The surface covered by this nanobody lies on a 23S rRNA-associated protein from Rhodanobacteraceae. It combines the side of one helix with a loop and the helical turns flanking it, and it mixes charged side chains with hydrophobic ones.

The target sequence: MALKPGHYRLLVWQEAMRLVRQVYLVTDGMPGKERYGLQSQIRRAVTSIPSNIAEGAARGSKAEYMRFLQIARGSLMELDTQLLLGQDLGYLGYDDGLRSAMESVLVKLNGLISSKQTGGKRA

The starting nanobody, a VHH of 115 residues: QVQLQESGGGLVQAGGSLRLSCAASGSVISAYLMTWYRQAPGKQREWVATMYPNGGTMYASSVEGRFTLSRDNAKNTVYLQMNSLKPEDTAVYYCNLQRRRDSYWGQGTQVTVSS

Numbering runs sequentially along each chain and follows no antibody scheme. All structures and effects on binding described here were computed, and none was measured at the bench. Each variant was built on the best design so far, the reference, and compared with it.

The first variant, tyrosine 52 to threonine with arginine 101 to leucine, was predicted to bind far less avidly than the reference. In the starting design, Tyr52 of CDR2 lay against the target's Leu25 and Val26 and hydrogen-bonded to Gln22 and Asp95, whereas Arg101 of CDR3 only grazed the target's Gln87 and Asp88. The variant could not be placed reliably on the target. Losing the ring seemed the likelier cause, though the pair could not be separated.

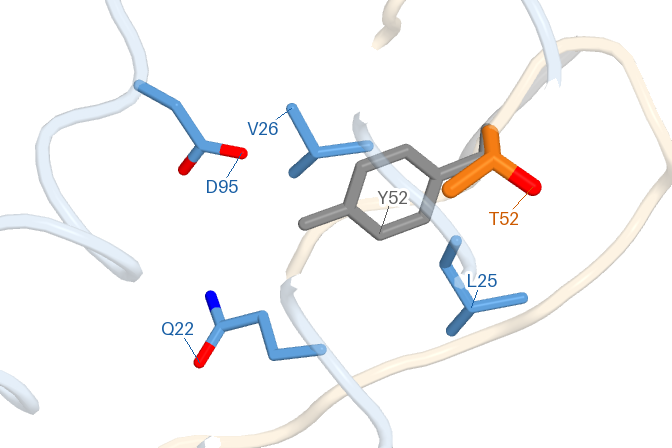
Tyrosine 52 to threonine, laid onto the earlier pose, with the old side chain gray, the new one orange and the target's Gln22, Leu25, Val26 and Asp95 blue. The close-ups each come from a single predicted structure, whose polar contacts are dashed; the text goes by what most predictions agree on, which may be fewer bonds.

Glutamine 98 to asparagine, in CDR3, came out level with the reference in the prediction. The glutamine had rested on the target's Tyr94, and the shorter amide only brushed Gly93 and Tyr94, so that packing apparently contributed little.

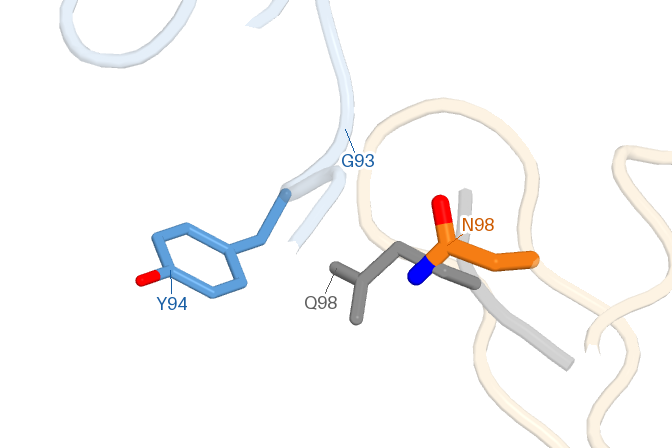
Glutamine 98 to asparagine, beside the target's Gly93 and Tyr94.

With threonine 57 changed to methionine, predicted affinity held steady. Both side chains at this CDR2 position merely skirted the target's Arg21 and Leu25, and the extra length found no new partner.

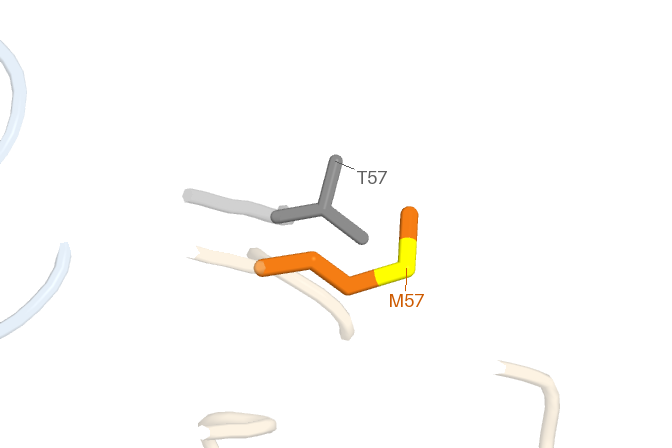
Threonine 57 to methionine, with no target residue near enough to be drawn.

Leucine 33 to glutamine, in CDR1, strengthened the modelled interaction. The leucine had pressed against the target's Asp95, and the glutamine hydrogen-bonded to it. A carboxylate is poorly served by a hydrocarbon neighbour, so an amide donor of similar size was plausibly the better match. This variant became the reference.

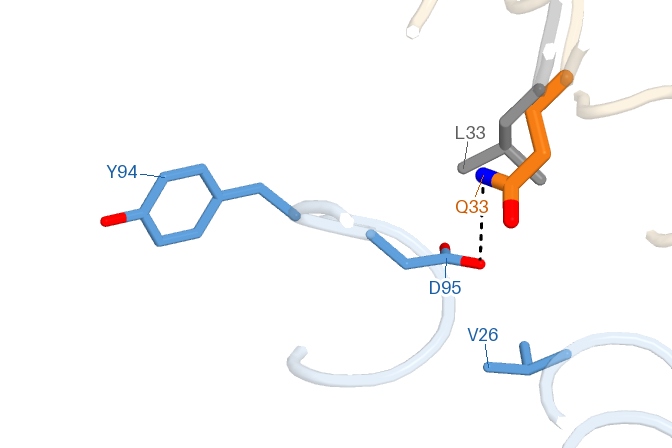
Leucine 33 to glutamine, with the target's Val26, Tyr94 and Asp95.

Tyrosine 59 to tryptophan together with arginine 100 to methionine was a predicted setback. Position 59 in CDR2 kept its main-chain hydrogen bond to the target's Arg18. In CDR3, Arg100 had lain against the target's Tyr91 and hydrogen-bonded to the backbone of Gly29 and Tyr91; methionine offered only packing, on Tyr91 and Leu92. The binder's Tyr52 also settled against Asp95. Either substitution could have been responsible.

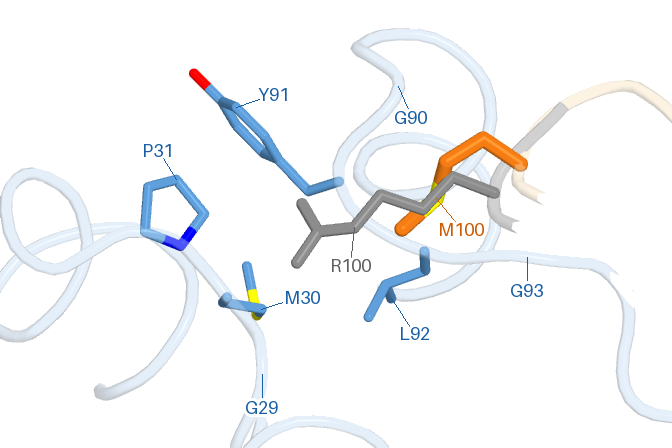
Arginine 100 to methionine, among target residues including Gly29, Tyr91 and Leu92.

For tyrosine 52 to arginine with tyrosine 59 to threonine, computed affinity was greatly diminished. No trustworthy binding mode emerged, so the fate of Tyr52's contacts and of the main-chain bond from position 59 could not be read. A flexible, charged arginine would be a poor substitute for a ring over the target's Leu25 and Val26, but the threonine may have contributed.

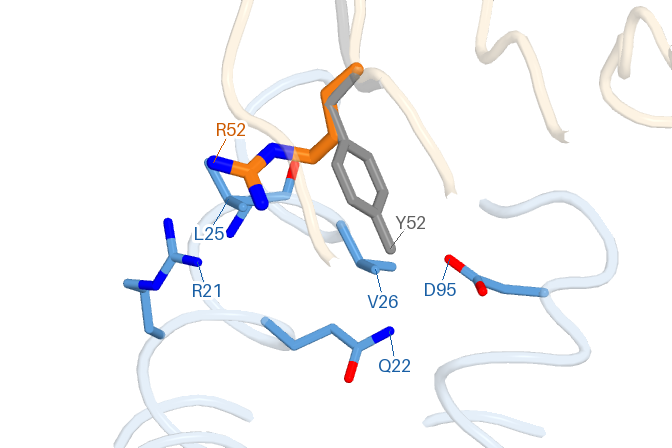
Tyrosine 52 to arginine, laid onto the earlier pose near the target's Arg21, Gln22, Leu25, Val26 and Asp95.

The variant combining asparagine 54 to methionine with arginine 100 to phenylalanine was expected to bind less avidly than the reference. Asn54 in CDR2 had lightly touched the target's Leu25 and Asp28, and methionine retained just the glancing contact with Asp28. Phe100 leaned on the target's Gly90 without the arginine's hydrogen bonds. Both substitutions put hydrophobic groups beside polar atoms, which may explain the cost.

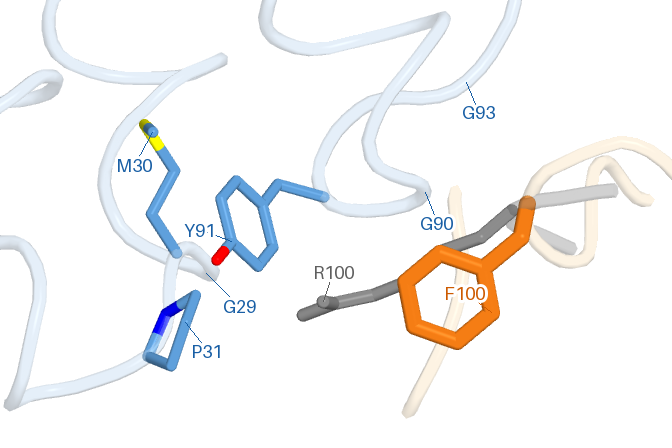
Arginine 100 to phenylalanine, with nearby target residues including Gly29, Gly90 and Tyr91.

Methionine 58 to leucine fell far behind the reference in the calculation. This CDR2 methionine had lain across the target's Gln22 and Leu25. Leucine kept Gln22 but lost Leu25, and a new hydrogen bond from the binder's Gln33 to the backbone of Tyr94 did not compensate. Conservative as the exchange looks, a shorter, branched side chain probably could not follow the helix surface as methionine did.

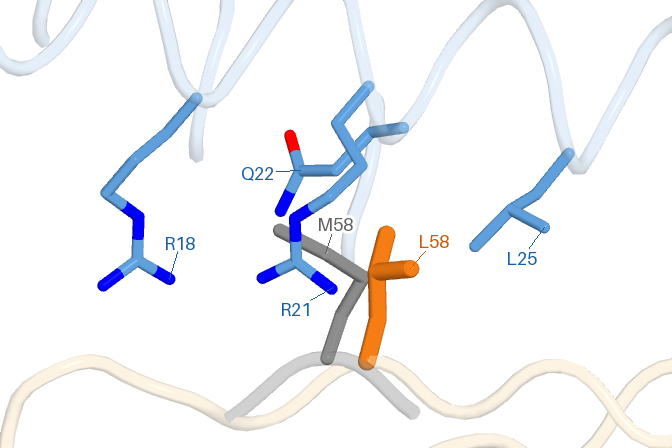
Methionine 58 to leucine, facing the target's Arg18, Arg21, Gln22 and Leu25.

When the binder carried arginine 100 to glycine and aspartate 102 to alanine, its predicted affinity stayed about the same. Gly100 gave up the arginine's hydrogen bonds and packing and only skimmed the target's Gly90, Leu92 and Gly93. Position 102, also in CDR3, had no lasting contact either way. The arginine therefore looked dispensable, and its lost bonds were unlikely to be the whole explanation for the setbacks involving Met100 and Phe100.

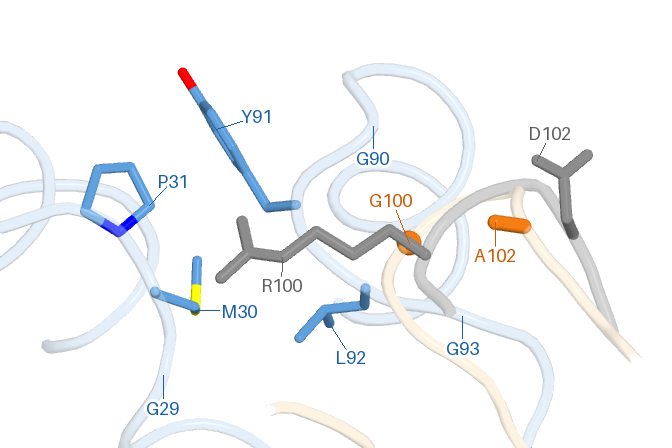
Arginine 100 to glycine and aspartate 102 to alanine, with target residues including Gly29 and Gly90 to Gly93.

Arginine 99 to methionine left the modelled interaction essentially unchanged. This CDR3 arginine had no steady partner on the target, and the methionine scarcely reached Gly93, so little was lost or gained.

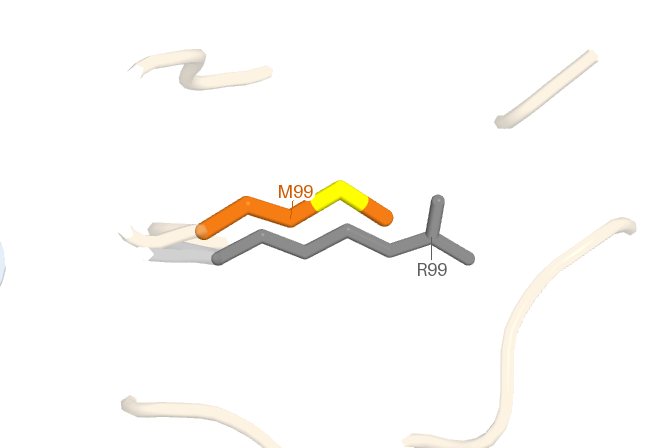
Arginine 99 to methionine, with no target residue within drawing distance.

Glycine 56 to asparagine with tyrosine 59 to asparagine amounted to a step back in the prediction. In CDR2, Asn56 packed against the target's Leu25, which the glycine had hardly met, and position 59 again kept its main-chain bond to Arg18. Elsewhere, the hydrogen bonds from the binder's Tyr37 to Asp96 and from Tyr52 to Asp95 disappeared. The binder may have shifted slightly, though which substitution would have moved it was unclear.

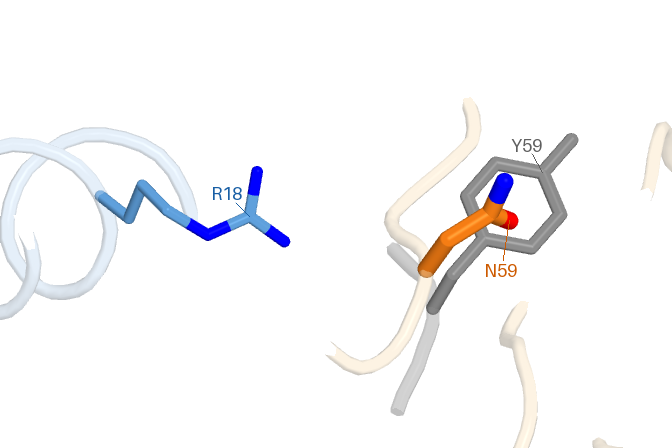
Tyrosine 59 to asparagine, next to the target's Arg18.

With arginine 99 to tryptophan and arginine 100 to glycine, computed affinity improved over the reference. Where Arg99 had been idle, Trp99 nestled against the target's Gly29, Tyr91 and Leu92 and hydrogen-bonded to the backbone of Gly90, while Gly100 made a main-chain bond with Leu92. The indole had in effect taken over the site of Arg100, offering both a broad face and a donor, and glycine may have given it room. The binder's Gln33 gained packing and a backbone hydrogen bond at Gly93, and Gln98 bonded to Gln87. The Tyr37 to Asp96 and Tyr52 to Asp95 bonds were lost here too, so they were evidently not essential. Both substitutions were carried forward.

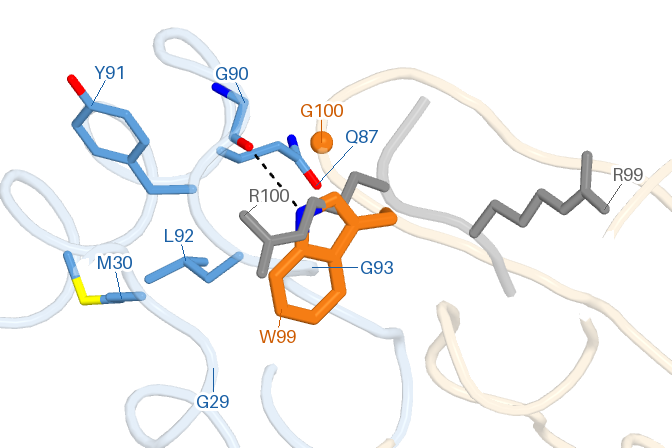
Arginine 99 to tryptophan and arginine 100 to glycine, with target residues including Gly29, Gln87 and Gly90 to Gly93.

The tyrosine 52 to asparagine, arginine 101 to asparagine variant was predicted to bind much more weakly than the reference. By then Tyr52 was chiefly covering the target's Leu25 and Val26, and Arg101 had formed a salt bridge with Asp88. Both side chains were gone at once, and the model found no convincing placement.

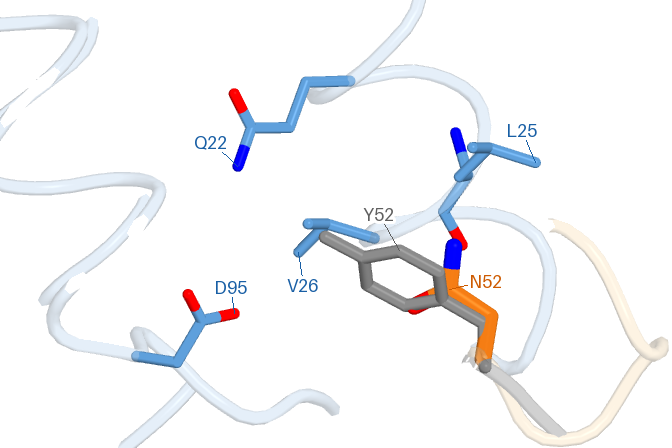
Tyrosine 52 to asparagine, overlaid on the earlier pose beside the target's Gln22, Leu25, Val26 and Asp95.

Tyrosine 52 to asparagine alone also came out far behind in the prediction, again without a dependable pose. This substitution was thus sufficient by itself. The likely reason, consistent with the threonine and arginine variants, was that the target's Leu25 and Val26 needed a broad ring against them.

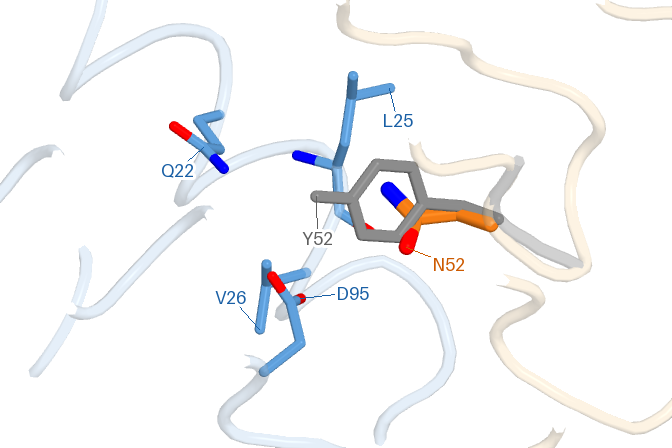
The lone tyrosine 52 to asparagine substitution on the earlier pose, with the target's Gln22, Leu25, Val26 and Asp95.

With proline 53 to isoleucine and aspartate 102 to alanine, predicted affinity rose. In CDR2, the proline had made no steady contact and Ile53 only brushed the target's Gly29; position 102 still had no stable partner. The neighbouring Tyr52 regained its hydrogen bond to the target's Gln22. Removing the proline may have let CDR2 settle, but the contacts explained little and neither substitution was tried alone. This variant became the reference.

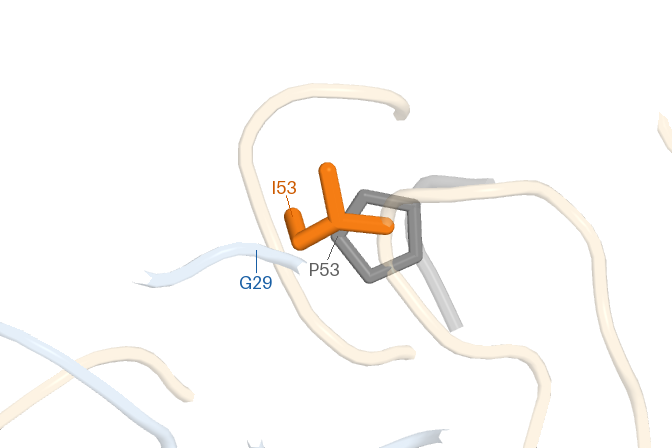
Proline 53 to isoleucine, near the target's Gly29.

Glutamine 98 to asparagine with arginine 101 to asparagine made little difference to the modelled binding. Asn98 lost the bond to the target's Gln87 but kept the one to the Tyr94 backbone and lay against that residue. Asn101 gave up the Asp88 salt bridge and just grazed Gln87. The binder's Gln33 exchanged its Asp95 bond and Gly93 packing for a bond to the Tyr94 backbone, and Trp99 lost its bond to Gly90, while Tyr37 and Tyr52 recovered theirs to Asp96 and Asp95. The gains and losses apparently cancelled, and the reference stayed.

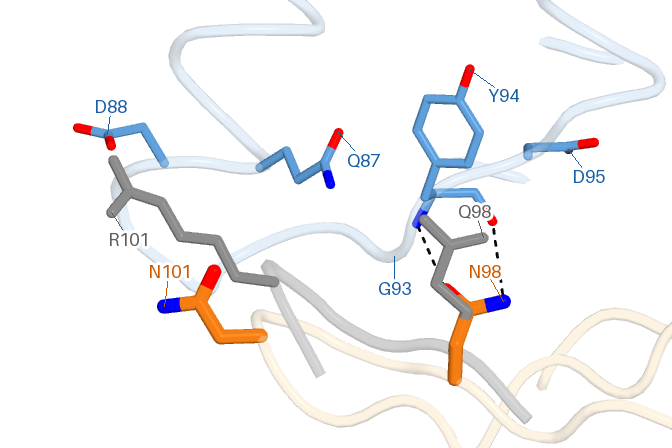
Glutamine 98 and arginine 101 each to asparagine, with the target's Gln87, Asp88, Gly93, Tyr94 and Asp95.

The best design overall carried leucine 33 to glutamine, proline 53 to isoleucine, arginine 99 to tryptophan, arginine 100 to glycine and aspartate 102 to alanine. It was predicted to bind far better than the starting nanobody, with a confidently modelled interface.

Its sequence: QVQLQESGGGLVQAGGSLRLSCAASGSVISAYQMTWYRQAPGKQREWVATMYINGGTMYASSVEGRFTLSRDNAKNTVYLQMNSLKPEDTAVYYCNLQWGRASYWGQGTQVTVSS

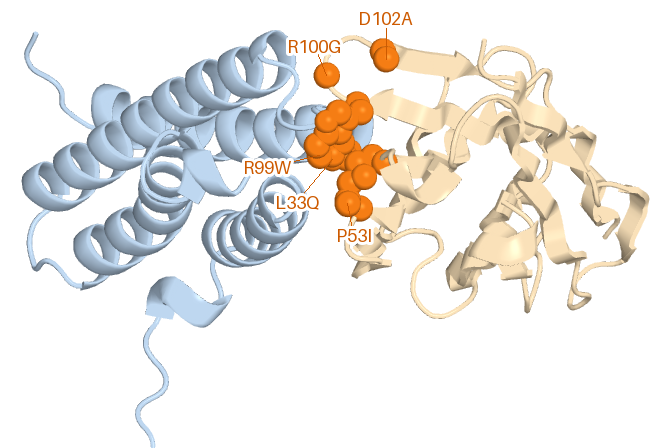
The final complex, with the target pale blue, the binder pale orange and the side chains that differ from the start as orange spheres.

For this target, the predictions favor above all a tyrosine at binder position 52 over Leu25 and Val26, and a long, unbranched methionine at 58 across Gln22 and Leu25. They favor a hydrogen-bonding glutamine at 33 beside the target's Asp95, and tryptophan at 99 paired with glycine at 100 against Gly29 and the Gly90 to Leu92 stretch. Isoleucine at 53 and alanine at 102 were favored as a pair. In the final model, the framework added support that was never varied: Tyr37 and Arg45 engaged the target's Asp96, Trp47 covered Gly97, and Glu64 paired with Arg18. Binder positions 57, 98 and 101 appeared more forgiving.

The predictions argue against smaller or charged replacements for Tyr52 and against leucine at 58. More tentatively, because these came only in pairs, they disfavor bulky hydrophobic residues at 100 and changes to Asn54, Gly56 or Tyr59.